# Nanobody mutants at a helix end of DNA-binding protein HU

An asparagine near the end of a helix marked the site on HU, a DNA-binding protein from Gammaproteobacteria, and faced two loops of the starting nanobody. All structures and outcomes here were computed, and none was checked by experiment.

Target: MIDKSIRGQPMNRTDLASAISSNLDIAETEALKFIDSFEQIIRTTLSEGGEVSLIGFGRFHRKKHRARIGRNPHTGETIALPARYVPAFSPGKTLKETLKQTV

Starting nanobody, numbered sequentially: QVQLVESGGGLVQAGGSLRLSCAASGFTFSFWKMHWYRQAPGKEREWVAAINGLGSITHYADSVKGRFTISRDNAKNTVYLQMNSLKPEDTAVYYCNVVIPVGRGRKENYWGQGTQVTVSS

Predicted complex (target, then binder):
């Protein structure tokens, strides 16, 4: 059943920028620049082995997946699957508590 | 569906005060700036005041500065207009308004049905 209100609708980048713009009373172009900068700083920090922690909200970090040995399913050859990093987000307490109240 | 419902209008003598309320539903109230407009008989609807989503920044038309105060309570999804030192020229139907993006660069205006304010001499 679709509620015709706009509450809870998915937000893309442009929608988020509009909300930031309206919330802070700044131009939408400035809100878009903020989003771009936010993403770039997180990307760069993770690539350098750091993390970004926003107390109560969550932590942007990376996890290391260890090397292992696998097998090519087409040829049957043994292949080395090297250790790699994957990005991760660990939600903070306040963010988790917000969702407990919405069910 | 987005809904805005104004209340608090009425008849008041010049120099008096009224407090208008606008109850909002159907959208995430705290994100969006809210506006008050008014329309006197035979005149075009005119902007009165605005408040940002956080409630920290307010703006007023010159004709009401110093007499009217816009505020919001995001916990109650309500915006207010405190009107002091009322003049007969403030007689109008007062509307609350929100503009919300609906995708692809388009924005939609939503209006309440309005509340009548009548200031007698």
């Amino acid at each position: 059943m679709i509620d015709k209100s706009i509450r809870g609708q998915p937000m893309n980048r442009t929608d988020l920028a509009s909300a930031i713009s309206s919330n802070l009373d700044i131009a939408e172009t400035e809100a878009l620049k903020f989003i771009d900068s936010f993403e770039q700083i997180i990307r760069t920090t993770l690539s350098e082995g750091g993390e970004v922690s926003l107390i109560g909200f969550g932590r942007f970090h990376r996890k290391k997946h260890r090397a292992r040995i696998g097998r090519n399913p087409h040829t049957g050859e043994t292949i080395a699957l090297p250790a790699r990093y994957v990005p991760a987000f660990s939600p903070g307490k306040t963010l988790k508590e917000t969702l407990k109240q919405t069910v | 569906q987005v809904q805005l419902v104004e209340s608090g209008g009425g008849l008041v003598q010049a120099g008096g005060s009224l407090r208008l309320s606008c109850a909002a539903s159907g959208f995430t109230f705290s994100f969006w700036k809210m506006h008050w407009y008014r329309q006197a008989p035979g005149k075009e609807r005119e902007w009165v005041a605005a408040i940002n989503g956080l409630g920290s920044i307010t703006h007023y038309a010159d004709s009401v500065k110093g007499r009217f105060t816009i505020s919001r309570d995001n916990a109650k999804n309500t915006v207010y207009l405190q009107m002091n030192s009322l003049k007969p020229e403030d007689t109008a139907v007062y509307y609350c308004n929100v503009v919300i993006p609906v995708g692809r660069g388009r924005k939609e205006n939503y209006w309440g049905q309005g509340t009548q304010v009548t200031v007698s001499s």

That asparagine, target N23, formed hydrogen bonds with binder S30 and F31 in CDR1 and N52 and L54 in CDR2. Binder W32 lay against target S18, A19 and S22. Nearby, target D25 paired with binder K33 and H59, and target E28 with K107 in CDR3. Toward the target's N-terminus, I6 met binder G26, F27 and I100. All mutations were made in the binder, each on the running best.

## 1. S56D

S56D in CDR2 improved predicted binding over the starting design. Neither serine nor aspartate made steady contact with the target. Neighbouring I57 gained packing against target D25, while binder F31 lost a backbone hydrogen bond to target S22. The benefit may have been indirect, through a shift in the loop. This mutant became the running best.

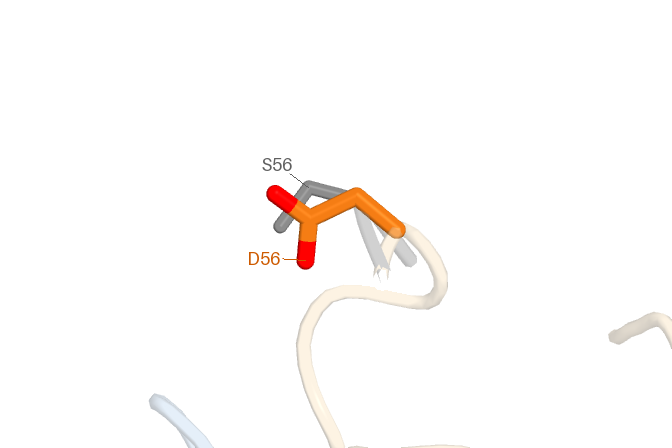
S56D, with no target residue close enough to draw; close-ups show old side chains in gray, new ones in orange and target residues in blue. Dashes in these pictures mark polar contacts in a single prediction; the text goes by what most predictions agree on, which may be fewer bonds.

## 2. G53T

Predicted affinity decreased sharply with G53T in CDR2. The glycine had formed a main-chain hydrogen bond with target S22, and the mutant could not be placed reliably. A branched side chain probably did not fit so close to the helix.

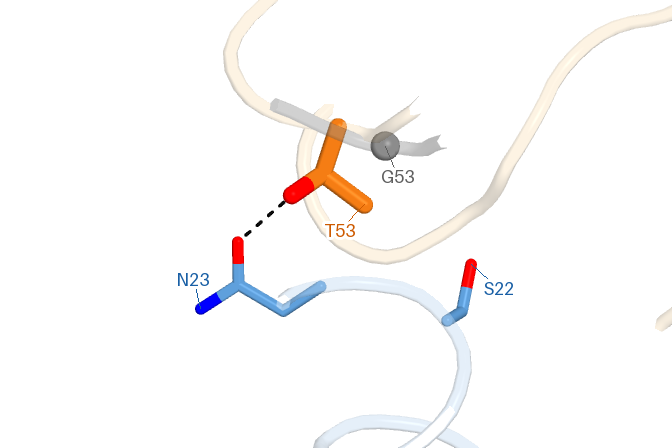
G53T beside target S22 and N23.

## 3. N52K

N52K, also in CDR2, greatly reduced predicted binding. The asparagine had hydrogen-bonded to the backbone of target N23, and no dependable complex emerged with lysine. Although target D25 offered a negative charge nearby, the long side chain presumably could not reproduce the short amide's geometry.

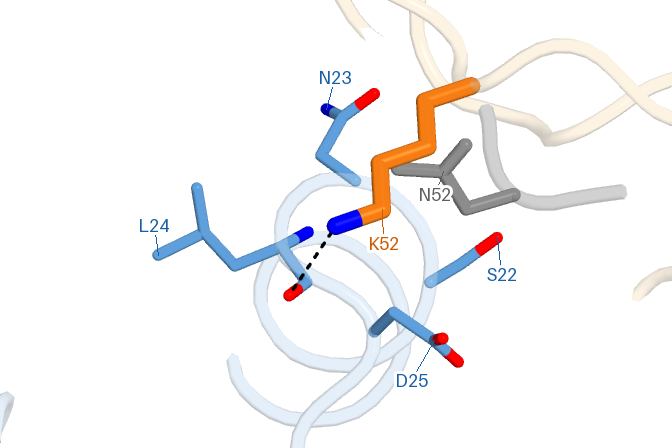
N52K with target S22, N23, L24 and D25.

## 4. F27H and N52D

Combining F27H in CDR1 with N52D caused a large decrease in predicted affinity. In the running best, F27 rested against target I6, and its backbone bonded to target R7. Histidine is more polar, while aspartate lacks the amide donor that N52 could offer the target backbone. Either change might explain why the mutant's placement was uncertain.

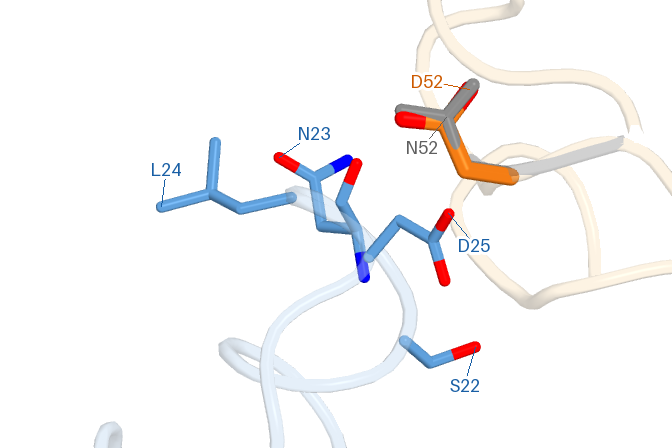
N52D near target S22 to D25, with the mutant overlaid on the earlier design's pose.

## 5. F31Y

F31Y in CDR1 left predicted binding essentially unchanged. Tyrosine kept the main-chain bond with target N23, and added contact with target A19 and a backbone bond to S22. Binder G26, however, lost its bond with target I6. The gains and loss may have cancelled, and F31 was retained.

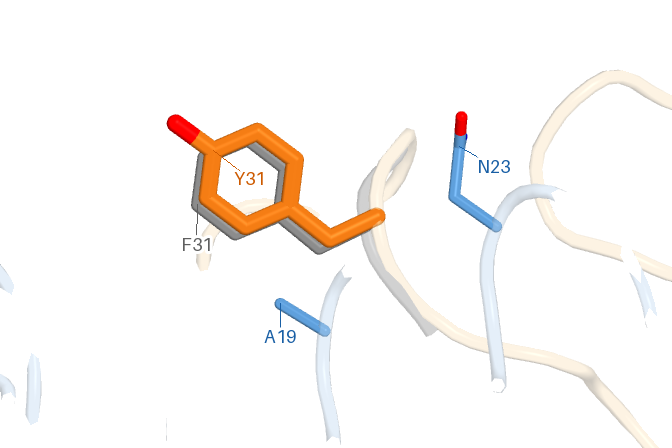
F31Y beside target A19 and N23.

## 6. F27L and N52Q

With F27L and N52Q, predicted binding was strongly reduced, and no reliable arrangement was found. Leucine preserved hydrophobicity where the ring had met target I6, and glutamine preserved the amide that had reached target N23. Shape or length therefore seemed to matter at one or both positions.

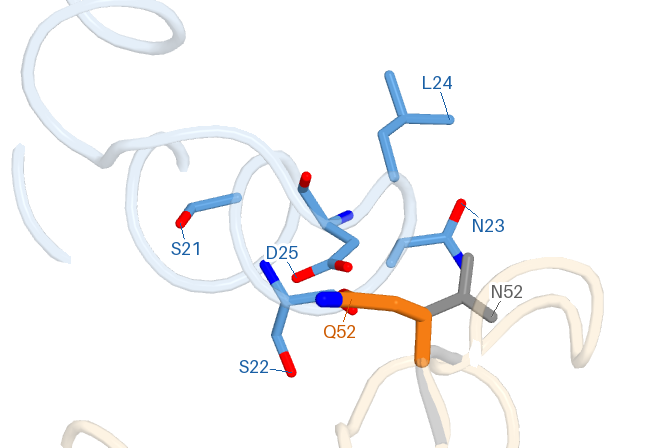
N52Q near target S21 to D25, superimposed on the earlier design's pose.

## 7. L54P

L54P in CDR2 decreased predicted affinity steeply. Leucine had lain against target N23 and L24 and shared a main-chain hydrogen bond with N23. Proline has no backbone NH, restricts the turn and reaches less far, any of which could account for the lack of a credible complex.

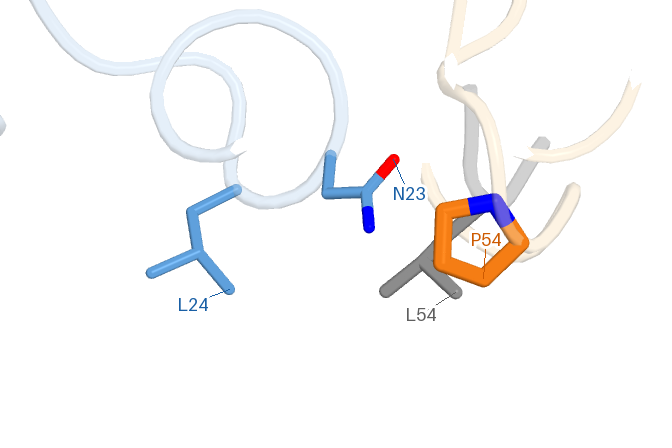
L54P facing target N23 and L24.

## 8. I100V

Predicted affinity held roughly steady with I100V in CDR3. Valine contacted target I6 as isoleucine had, suggesting that this hydrophobic contact could spare one carbon. The running best kept I100.

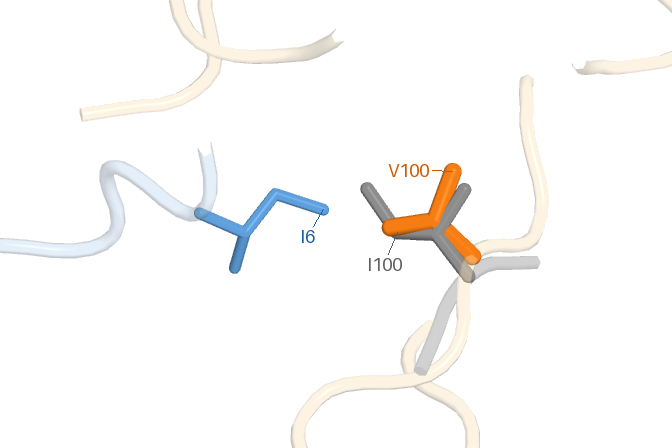
I100V next to target I6.

## 9. F27G

F27G alone produced a large reduction in predicted binding, and the mutant had no well-defined placement. Glycine removed the ring that had covered target I6. Its flexibility may also have loosened the CDR1 backbone that bonded to target R7.

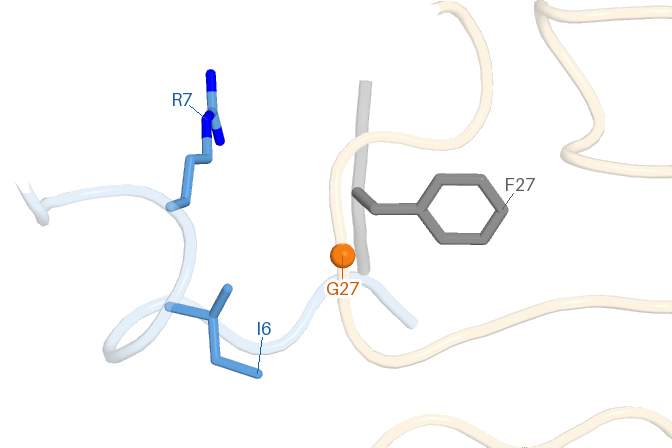
F27G with target I6 and R7.

## 10. S30P

S30P in CDR1 made little difference to predicted binding. The backbone hydrogen bond to target N23 persisted, consistent with a bond through the carbonyl, which proline retains. The mutation was not carried forward.

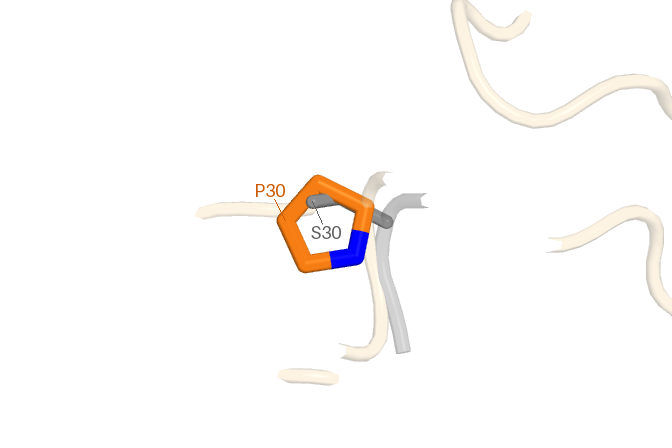
S30P, with no target residue near enough to be drawn.

## 11. F31A and D56S

F31A together with the reversion D56S markedly decreased predicted affinity. F31 had bonded to target N23 through its main chain, whereas D56 had no steady contact. The mutant lacked a trustworthy pose, although the starting design had adopted one with S56. This pointed toward loss of the ring, which may have supported CDR1.

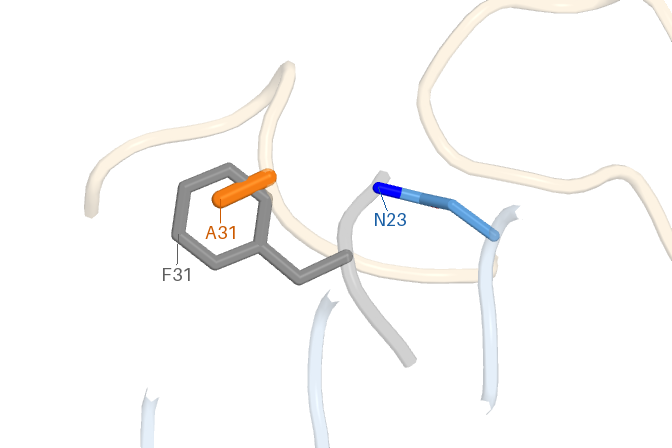
F31A beside target N23.

## 12. F31E and N52F

Predicted binding was heavily reduced by F31E with N52F, and the complex could not be modelled with confidence. Both original residues had hydrogen-bonded to target N23. One mutation replaced a ring with a charge and the other replaced an amide with a nonpolar ring, so their effects could not be separated.

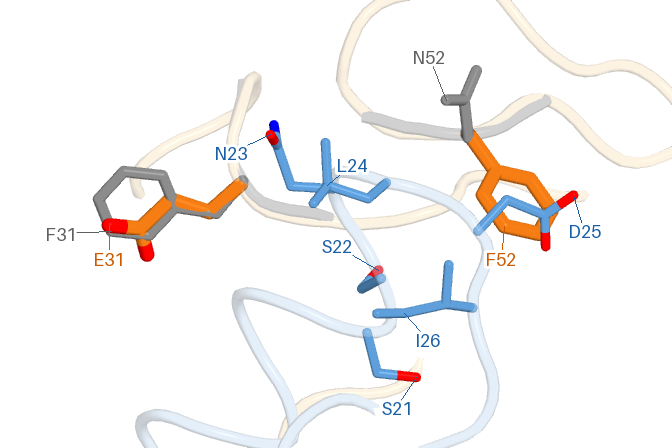
N52F and F31E near target S21 to I26, laid onto the earlier design's pose.

## 13. P101H

P101H in CDR3 left predicted affinity about level. Histidine kept proline's contact with target S18 and added a hydrogen bond to target E28, but binder K107 lost its salt bridge to that glutamate. One polar partner apparently replaced another, and the running best stood.

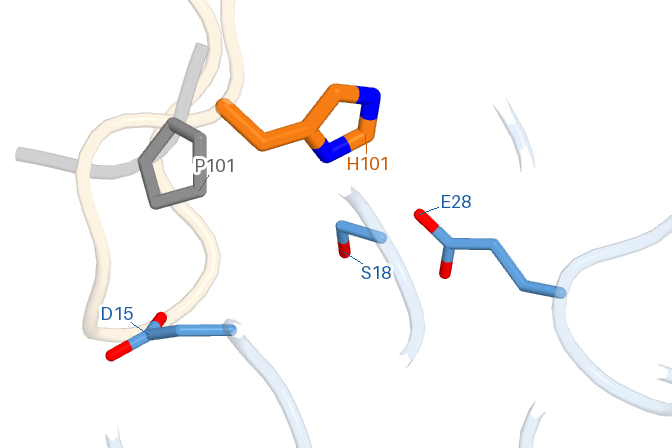
P101H with target D15, S18 and E28.

## 14. L54N and V99K

Pairing L54N with V99K in CDR3 reduced predicted binding. Asparagine kept the main-chain bond and packing with target N23 but lost leucine's contact with target L24. Position 99 made no steady target contact before or after. The lost hydrophobic contact was a plausible cause, though the lysine could have contributed indirectly.

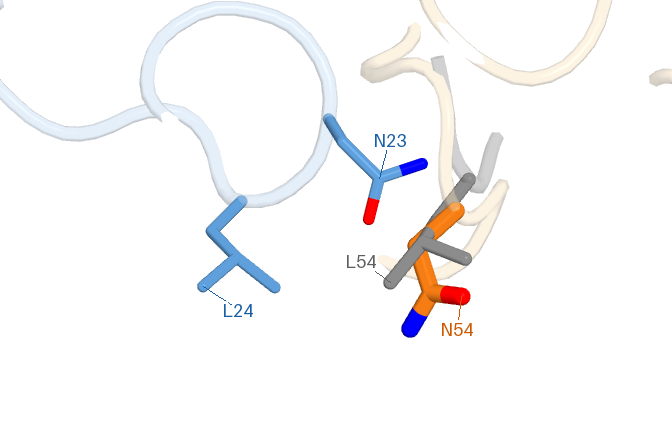
L54N facing target N23 and L24.

## 15. G53Y

A large decrease in predicted affinity followed G53Y. Like threonine, tyrosine gave no convincing complex where glycine had bonded to the main chain of target S22. Together, these mutants suggested that the turn needed glycine's small size or backbone freedom.

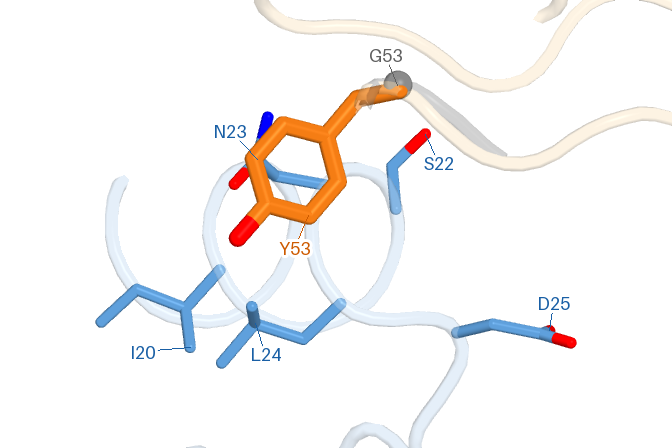
G53Y near target I20 and S22 to D25, overlaid on the earlier design's pose.

## 16. V99D and P101A

V99D and P101A together increased predicted affinity substantially. Position 99 still made no steady target contact. At position 101, proline's packing against target S18 gave way to alanine's against target D15, and the backbones of binder R104 and G105 gained hydrogen bonds to D15. CDR3 appeared to have resettled around this aspartate, although neither mutation could be credited alone. This mutant became the running best.

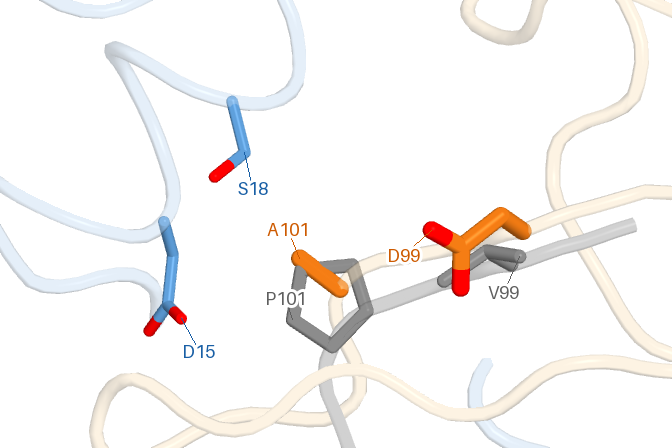
P101A and V99D with target D15 and S18.

## The resulting design

The best design overall carried S56D, V99D and P101A. Its predicted binding was greatly improved over the start, with moderate confidence in the modelled interface.

Final nanobody: QVQLVESGGGLVQAGGSLRLSCAASGFTFSFWKMHWYRQAPGKEREWVAAINGLGDITHYADSVKGRFTISRDNAKNTVYLQMNSLKPEDTAVYYCNVDIAVGRGRKENYWGQGTQVTVSS

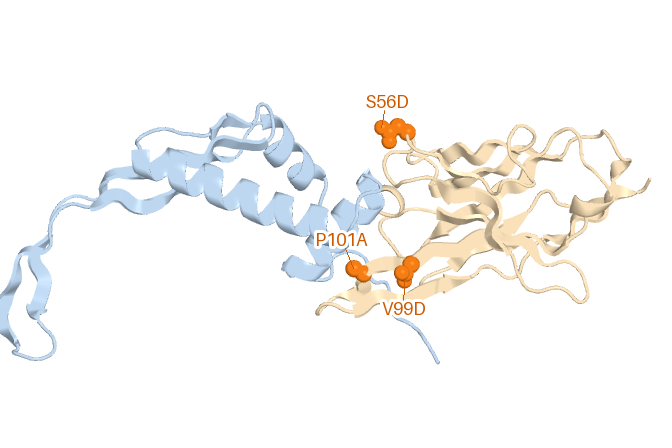
The final complex, with the target pale blue, the binder pale orange and side chains differing from the start as orange spheres.

## What the predictions favored

The predictions favored a close backbone fit around target S22 and N23. On the binder, this meant a short amide at 52, glycine at 53, leucine at 54 reaching target L24, and an aromatic residue at 31. Target I6 suited hydrophobic partners, with phenylalanine at binder position 27 and isoleucine or valine at 100.

Binder W32 against the helix, K33 and H59 at target D25, and K107 at target E28 also carried the final interface, but were never mutated. Target D15 accepted backbone bonds from CDR3 when D99 and A101 were present together, and D56 helped without steady target contact.

The predictions argued against added bulk at 53, proline at 54, replacing N52, and removing the rings at 27 or 31. New contacts that came with the loss of existing ones brought no clear predicted gain at 31 or 101.